# Side-chain replacements in an antibody Fv directed at a Bacillales nucleotidyltransferase domain

The surface covered by the antibody Fv comprised a short stretch of β-strand, the helices flanking it and several charged loop residues. It belonged to a polymerase beta nucleotidyltransferase domain-containing protein from Bacillales.

Target sequence: MEENRERILMALKGIITDTLHDTDAKVYLFGSWAREEEKQSSDIDIAVESNSRISSSKWFELHDIIEESTIPYRVDIVNLEHASSALIKNVKKEGILWSGFGND

Starting Fv: VH: QVQLVESGGGLVKPGGSLRLSCAASGFTFSSYSMNWVRQAPGKGLEWVGRINPKKLLYTTDHAAPVKGRFAISRDDSENTLYLQMNSLKTEDTAVYYCTTMPDFGLGMSTRIFDVWGQGTMVTVSS VL: DIQMTQSPSSLSASVGDRVTITCRAGQSVELYLNWYQQKPGKAPKLLIYAASRLQSGVPSRFSGSGSGTDFTLTISSLQREDFATYYCQQLYSLSSFGGGTKVEIK

Predicted complex (target, then binder):
Amino acid sequence: MEENRERILMALKGIITDTLHDTDAKVYLFGSWAREEEKQSSDIDIAVESNSRISSSKWFELHDIIEESTIPYRVDIVNLEHASSALIKNVKKEGILWSGFGND
Amino acid sequence: QVQLVESGGGLVKPGGSLRLSCAASGFTFSSYSMNWVRQAPGKGLEWVGRINPKKLLYTTDHAAPVKGRFAISRDDSENTLYLQMNSLKTEDTAVYYCTTMPDFGLGMSTRIFDVWGQGTMVTVSS
Amino acid sequence: DIQMTQSPSSLSASVGDRVTITCRAGQSVELYLNWYQQKPGKAPKLLIYAASRLQSGVPSRFSGSGSGTDFTLTISSLQREDFATYYCQQLYSLSSFGGGTKVEIK
Repeated sequence: MEENRERILMALKGIITDTLHDTDAKVYLFGSWAREEEKQSSDIDIAVESNSRISSSKWFELHDIIEESTIPYRVDIVNLEHASSALIKNVKKEGILWSGFGND
Repeated sequence: QVQLVESGGGLVKPGGSLRLSCAASGFTFSSYSMNWVRQAPGKGLEWVGRINPKKLLYTTDHAAPVKGRFAISRDDSENTLYLQMNSLKTEDTAVYYCTTMPDFGLGMSTRIFDVWGQGTMVTVSS
Repeated sequence: DIQMTQSPSSLSASVGDRVTITCRAGQSVELYLNWYQQKPGKAPKLLIYAASRLQSGVPSRFSGSGSGTDFTLTISSLQREDFATYYCQQLYSLSSFGGGTKVEIK
């Protein structure tokens, strides 16, 4: 179970960081998976924060790659560009920065 | 076995109020944004509004014609979506559908999910 | 609110015809556009999401194309079950539907 969790998260992290590598996006894991409270039905919650707008073409490319992957969970990707300040604060407080862009 | 069932429609006078319910079953209701869509008799589809899940702080959006008069809420423990309609007008007469429909408001989700109820009729007439 | 204009409002066609329906947005909606089918007395059914992506279970004779402001739904060989009303929907800013295109038997 813990090995399967790590394998799933590493696979997902790899997909997201590879797909968004040419953007300035910061990527966070948040929600129950970040708190290690996930259940078998729990979505994997991802937040993306970017100074530059991420095109719809890039968003749907990311969607398609995850959909075609072996990840057995629904993945919910939130674009923080339009999020409320309360949601942004919650993500940054409780989220895990996956960072893999911009070589910051 | 995935299902959405609307209820609470009926006849109401202009200026009145009505609350619609949408009972969900067969999927994890609390994970999805939910939408209301209406259709006046013989007319096209009109988006009414949406409510996001708890992880997105239950934020809502409404179409301009209903903003300030309609309120969307949900009870995740009862798998139920609500539409509170106040200050009703004759132009609010329609079949009201609840639906998951693909919703890209604050982002996106894998496993595109398109479920609609069969609708409930609301008639606003003197 | 982004205005969505569908053309034509109705058309008559025969089984086997290629049918093309267009949708124009008042401003760019990028790829945030869905297509729905609705038969009389029924709820709508999603056909196409993200302008061109076919929903699971939808026959491959349906296809979508376009981006920005101009979008097309094509039925390559019309079948009896395809006589319905079709709607586009933008989801770029809030949401709005086109006026619909009724496809009738001729």

Binder residues carry the prefix HC (heavy chain) or LC (light chain) and are numbered sequentially along each chain; unprefixed residues belong to the target. Initially, CDR-H3 formed backbone hydrogen bonds along the strand from Val75 to Asn79, CDR-H2 met an acidic cluster, and the light chain covered the helix bearing Ser56 and Phe60.

Each round modified the template, meaning the best design up to that point. All structures and binding outcomes were computed, and none was tested by experiment.

## Round 1

HC Phe104Tyr + HC Met108Tyr was predicted to weaken binding. HC Phe104 had rested on Phe60, while HC Met108 had lain against Trp59, Leu62 and His63 and formed a backbone hydrogen bond with Ile77. Both tyrosines only grazed the target and the pose shifted, suggesting that at least one of these larger, more polar side chains fitted poorly. The starting design remained the template.

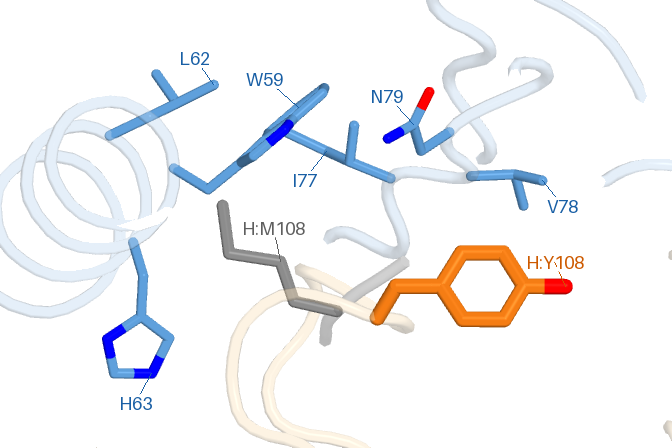
HC Met108Tyr is shown with Trp59, Leu62, His63, Ile77, Val78 and Asn79, with the old side chain gray, the new one orange and target residues blue. Each close-up shows one of several predicted models, with close polar atoms joined by dashes; the discussion ignores those that don't recur across predictions.

## Round 2

HC Asn52Tyr left predicted binding essentially unchanged. Neither side chain at this CDR-H2 position engaged the target steadily. Contacts gained elsewhere, including a hydrogen bond from HC Tyr32 to Arg74, brought no clear benefit, and the replacement was not kept.

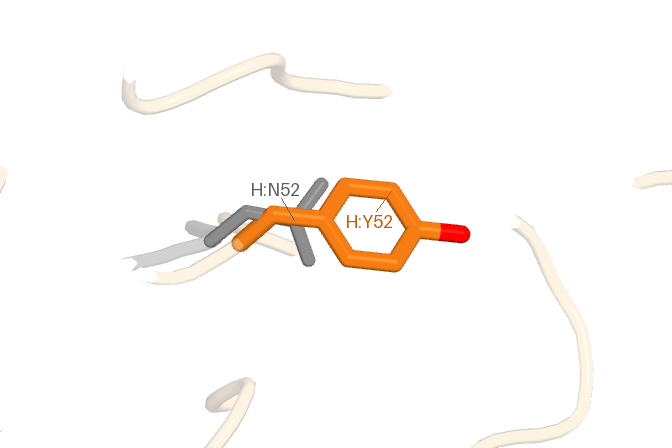
HC Asn52Tyr is shown, with no target residue near enough to draw.

## Round 3

LC Leu31Phe + LC Tyr32Thr made the Fv far less likely to bind, by the model. Both original CDR-L1 residues had packed against Ser56 and Phe60. The variant could not be placed reliably on the target and was discarded. Enlarging one side chain while shrinking its neighbor may have spoiled the fit to the helix.

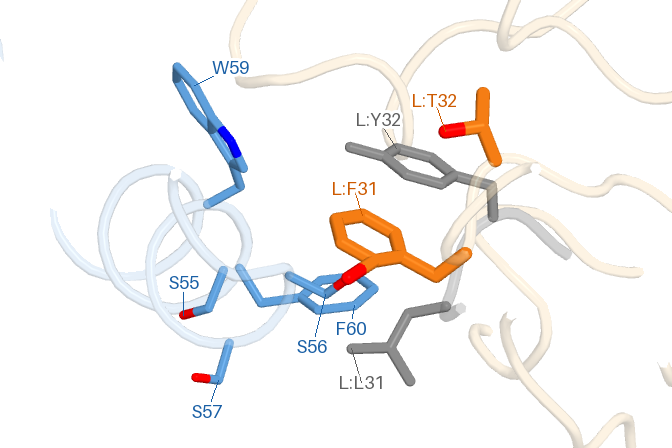
LC Leu31Phe + LC Tyr32Thr is shown with Ser55, Ser56, Ser57, Trp59 and Phe60.

## Round 4

HC Phe113Lys + LC Tyr92Asp was expected to enhance affinity. In CDR-L3, the tyrosine had only brushed target Arg53, whereas the aspartate formed a salt bridge with it. HC position 113 made no steady contact before or after. Charge pairing offered a plausible explanation, although the two replacements were not separated. Both entered the template.

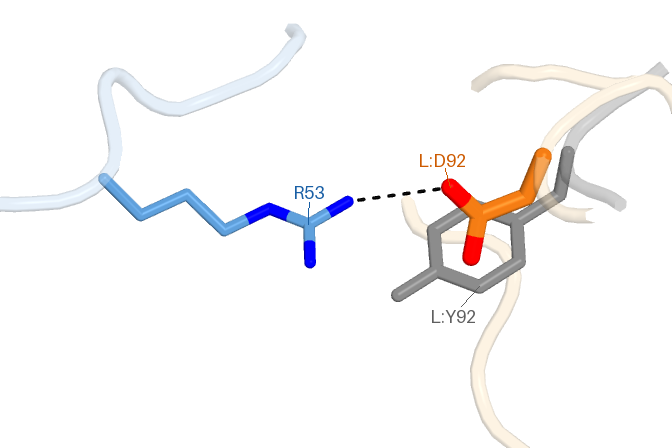
LC Tyr92Asp is shown with target Arg53.

## Round 5

Predicted binding weakened with LC Glu30Ser + LC Asp92Tyr. Restoring the tyrosine removed the salt bridge to target Arg53. The serine hydrogen-bonded to Ser56 but lacked the glutamate's packing, and the backbone of LC Leu31 lost its bond to Ser56. The result was consistent with a preference for acidic groups here, and the template kept both.

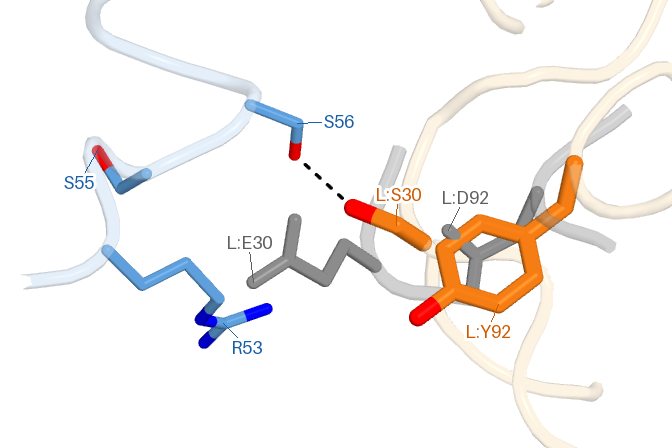
LC Glu30Ser + LC Asp92Tyr is shown with target Arg53, Ser55 and Ser56.

## Round 6

HC Leu56Ala + HC Ser109Asp was predicted to diminish binding and was dropped. Alanine gave up the leucine's hydrophobic packing on Val78 and Leu87. HC Ser109 had hydrogen-bonded to Arg74 and Asp76, whereas aspartate placed a like charge beside Asp76, and neighboring HC Thr110 lost its backbone pairing with Val75. Repulsion, lost packing or both could have been responsible.

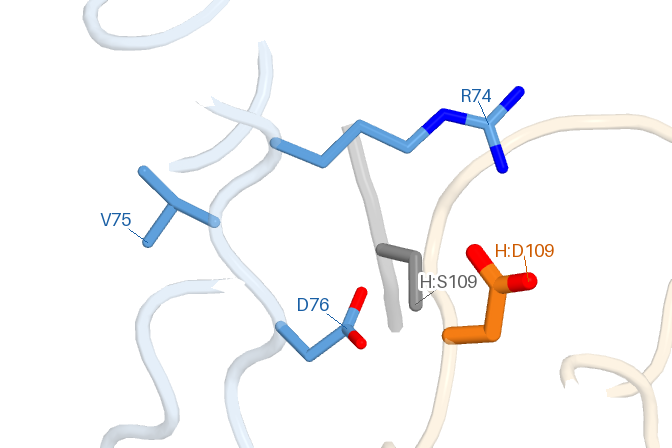
HC Ser109Asp is shown with Arg74, Val75 and Asp76.

## Round 7

Expected affinity stayed about level with HC Ser109Gly + HC Thr110Pro. Glycine lost the serine's hydrogen bonds, and proline, which has no backbone amide hydrogen, did not keep the threonine's pairing with Val75. A bond from the proline backbone to Arg74 and a new salt bridge between HC Arg111 and Asp76 may have compensated. The template was unchanged.

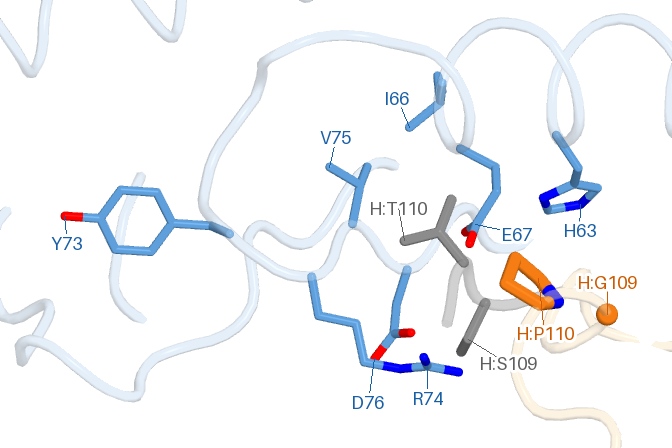
HC Ser109Gly + HC Thr110Pro is shown with His63, Ile66, Glu67 and Tyr73 through Asp76.

## Round 8

HC Ser109Thr + LC Tyr32Ser was expected to reduce affinity sharply. Threonine kept the hydrogen bond to Asp76 but not that to Arg74. The small LC serine no longer reached Phe60 and scarcely met Ser56. Loss of aromatic cover on the helix may have contributed, and the pair was rejected.

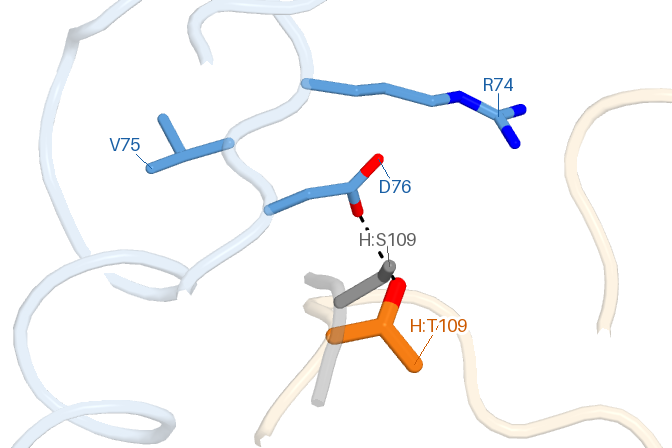
HC Ser109Thr is shown with Arg74, Val75 and Asp76.

## Round 9

By the model, HC Leu106Ala + LC Arg53Trp made binding much less likely. Alanine preserved the backbone bond to Asn79 but lost the leucine's contacts with His82 and Ala83. In CDR-L2, the arginine had lain on Phe60 and formed a salt bridge with Asp64, while the uncharged tryptophan merely leaned on Asp64. Either loss could have mattered, and neither replacement was retained.

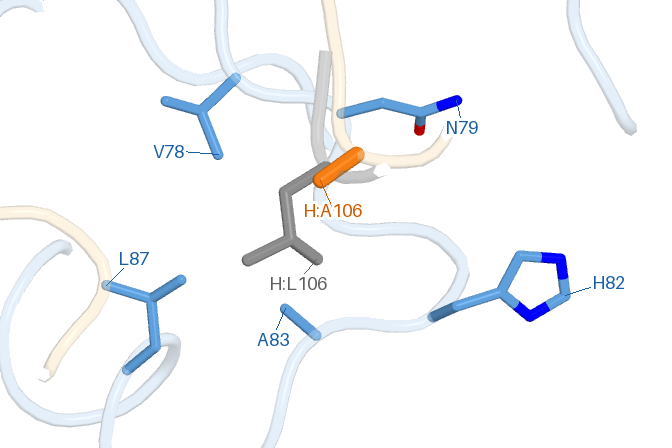
HC Leu106Ala is shown with Val78, Asn79, His82, Ala83 and Leu87.

## Round 10

HC Phe104Pro + LC Asp92Tyr was predicted to weaken binding greatly and was set aside. Proline lost the aromatic contact with Phe60, while tyrosine exchanged the salt bridge to target Arg53 for a hydrogen bond and packing. The same reversion had accompanied a milder decline in round 5, hinting at a role for HC Phe104.

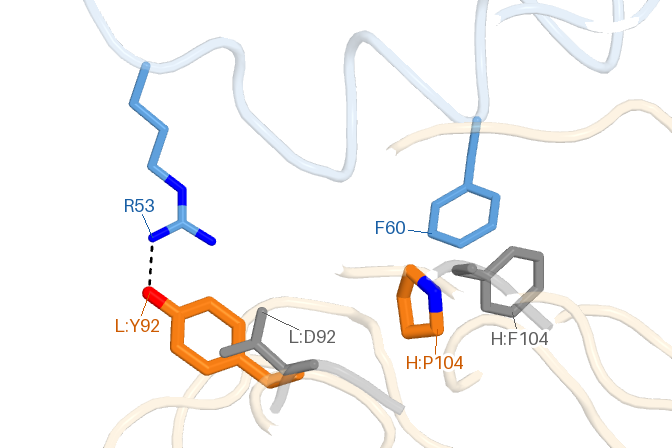
HC Phe104Pro + LC Asp92Tyr is shown with target Arg53 and Phe60.

## Round 11

With HC Phe104His + LC Tyr32Ile, expected affinity fell steeply. Neither new residue packed against Phe60, although isoleucine still met Ser56. CDR-H3 also lost its backbone bonds to Ile77 and Asn79, suggesting that changes around the helix could disturb pairing along the strand. The template stood.

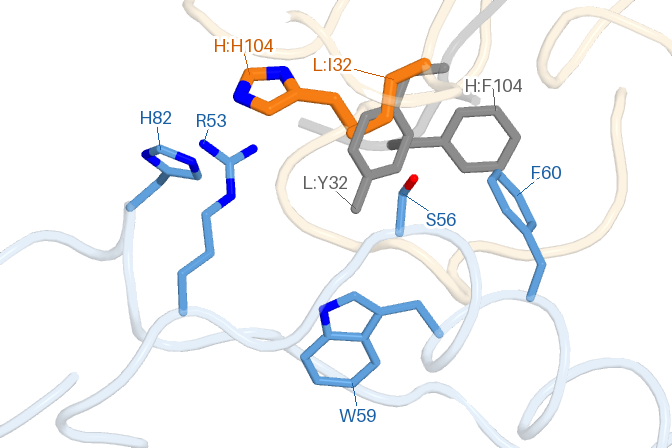
HC Phe104His + LC Tyr32Ile is shown with target Arg53, Ser56, Trp59, Phe60 and His82.

## Round 12

LC Tyr32Asp + LC Arg53Lys was predicted to diminish binding severely. Lysine preserved the salt bridge to Asp64 but not the packing on Phe60, and aspartate only skimmed Ser56 and Phe60. Keeping the charge pair was apparently insufficient once both residues had withdrawn from that ring. The variant was discarded.

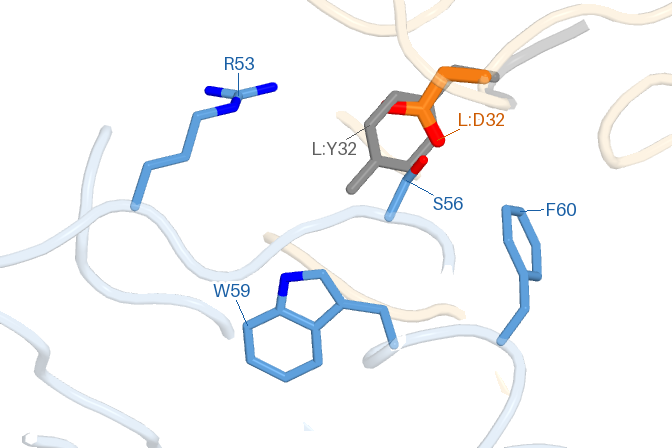
LC Tyr32Asp is shown with target Arg53, Ser56, Trp59 and Phe60.

## Round 13

HC Ser109Gly + LC Tyr32Gly left the Fv far less likely to bind, by the model, and was not adopted. The serine's bonds to Arg74 and Asp76 disappeared, as did the tyrosine's helix contacts. Because HC Gly109 had been tolerated in round 7, the missing tyrosine seemed the likelier cause, although that earlier glycine had a proline beside it.

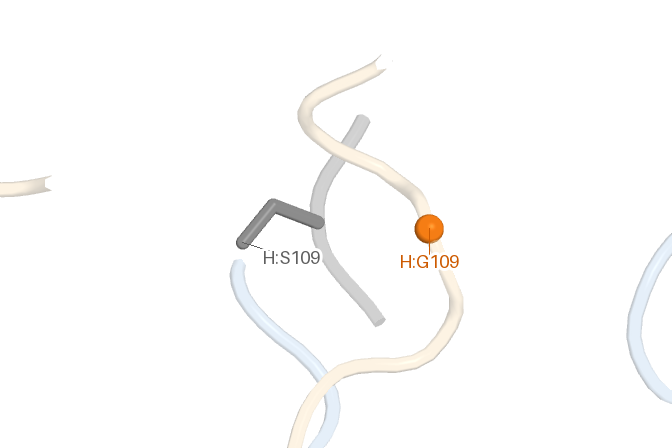
HC Ser109Gly is shown with the old binder superposed on the new pose and no target residue near enough to draw.

## Round 14

HC Ser109Thr + HC Arg111Ile had little effect on predicted binding, and the template was retained. Both new residues made only glancing contacts, giving up the serine's hydrogen bonds and the arginine's contacts with Arg74 and the Ile71 backbone. HC Tyr32 gained a hydrogen bond to Arg74. This polar stretch of CDR-H3 thus appeared fairly tolerant.

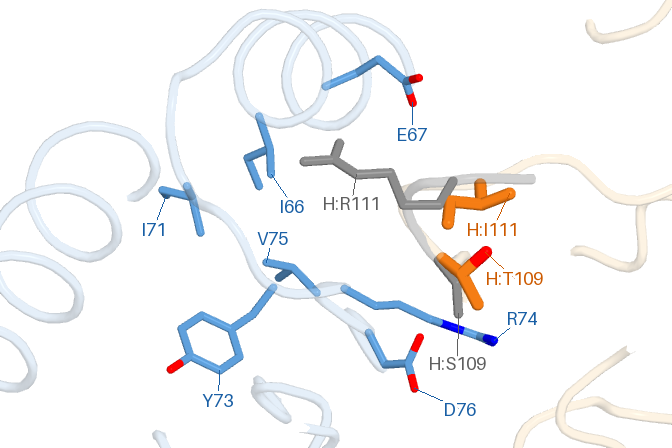
HC Ser109Thr + HC Arg111Ile is shown with Ile66, Glu67, Ile71 and Tyr73 through Asp76.

## Round 15

HC Gly107Met was predicted to strengthen binding. The glycine had hardly touched the strand, whereas methionine packed against Asp76 and Val78, probably filling unused space with its flexible, nonpolar side chain. New hydrogen bonds appeared elsewhere, including one between the HC Gly105 backbone and His82. The variant became the template.

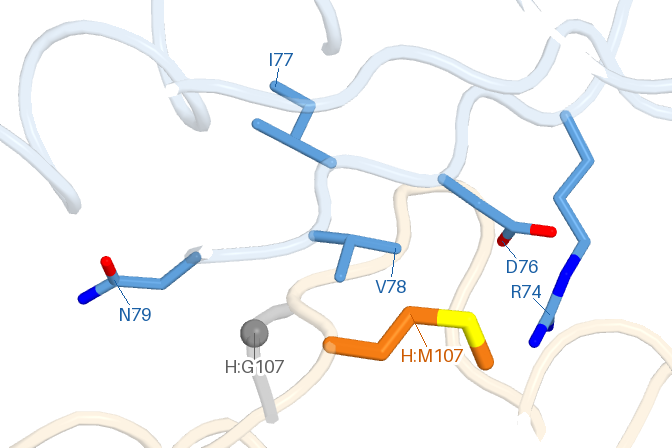
HC Gly107Met is shown with Arg74, Asp76, Ile77, Val78 and Asn79.

## Round 16

HC Asn52Tyr + HC Ile112His was predicted to boost binding, and both replacements were kept. The tyrosine again made no steady contact, and histidine brushed Arg74 where isoleucine had brushed His63, so direct contacts did not explain the gain. HC Leu106 acquired packing on Val78 and Leu87, suggesting an indirect adjustment of the loop. The tyrosine alone had been neutral in round 2, but on a different template.

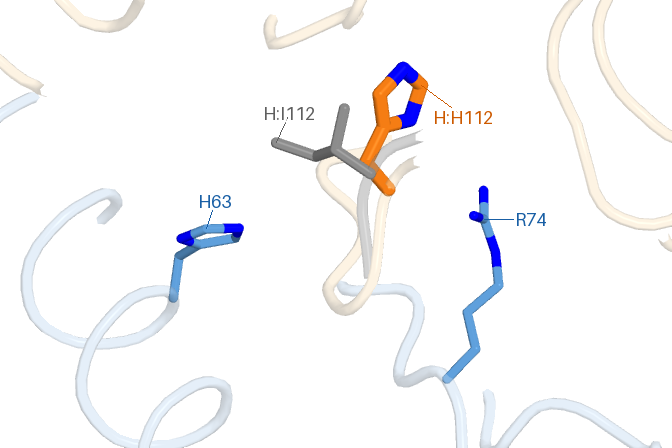
HC Ile112His is shown with His63 and Arg74.

## Final design

The best design emerged from round 16 and carried HC Asn52Tyr + HC Gly107Met + HC Ile112His + HC Phe113Lys + LC Tyr92Asp. It was predicted to bind far better than the starting Fv, with a confidently modelled interface.

Final Fv: VH: QVQLVESGGGLVKPGGSLRLSCAASGFTFSSYSMNWVRQAPGKGLEWVGRIYPKKLLYTTDHAAPVKGRFAISRDDSENTLYLQMNSLKTEDTAVYYCTTMPDFGLMMSTRHKDVWGQGTMVTVSS VL: DIQMTQSPSSLSASVGDRVTITCRAGQSVELYLNWYQQKPGKAPKLLIYAASRLQSGVPSRFSGSGSGTDFTLTISSLQREDFATYYCQQLDSLSSFGGGTKVEIK

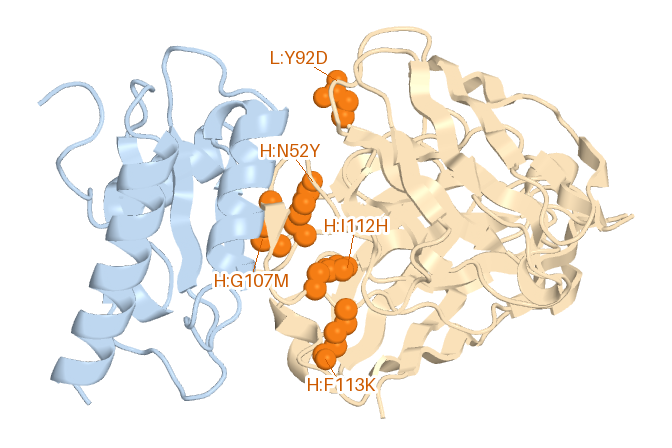
The final complex is shown with the target pale blue, the binder pale orange and side chains differing from the start as orange spheres.

## What the predictions favored

Along the target strand, the predictions favored a CDR-H3 combining backbone hydrogen bonds with sizeable nonpolar side chains. HC Leu106, HC Met108 and HC Thr110 paired with Asn79, Ile77 and Val75, respectively, and HC Met107 provided the only gain traced to a single replacement. Nearby, HC Leu56 and HC Leu57 covered Leu87, while HC Lys55, which was never varied, matched the charges of Asp43, Asp45 and Asp76.

On the helix, the favored designs surrounded Phe60 with the rings of HC Phe104 and LC Tyr32 and with LC Arg53, which also paired with Asp64. Every variant lacking LC Tyr32 fared far worse, although each carried a second replacement. Acidic residues at LC positions 30 and 92 appeared to suit target Arg53, though only LC Glu30 formed that salt bridge in the final model.

The predictions argued against uncovering Phe60, trimming interface leucines to alanine or placing a negative charge beside Asp76, all inferences from paired replacements. HC positions 109 to 111 accepted several uncharged alternatives without predicted gain.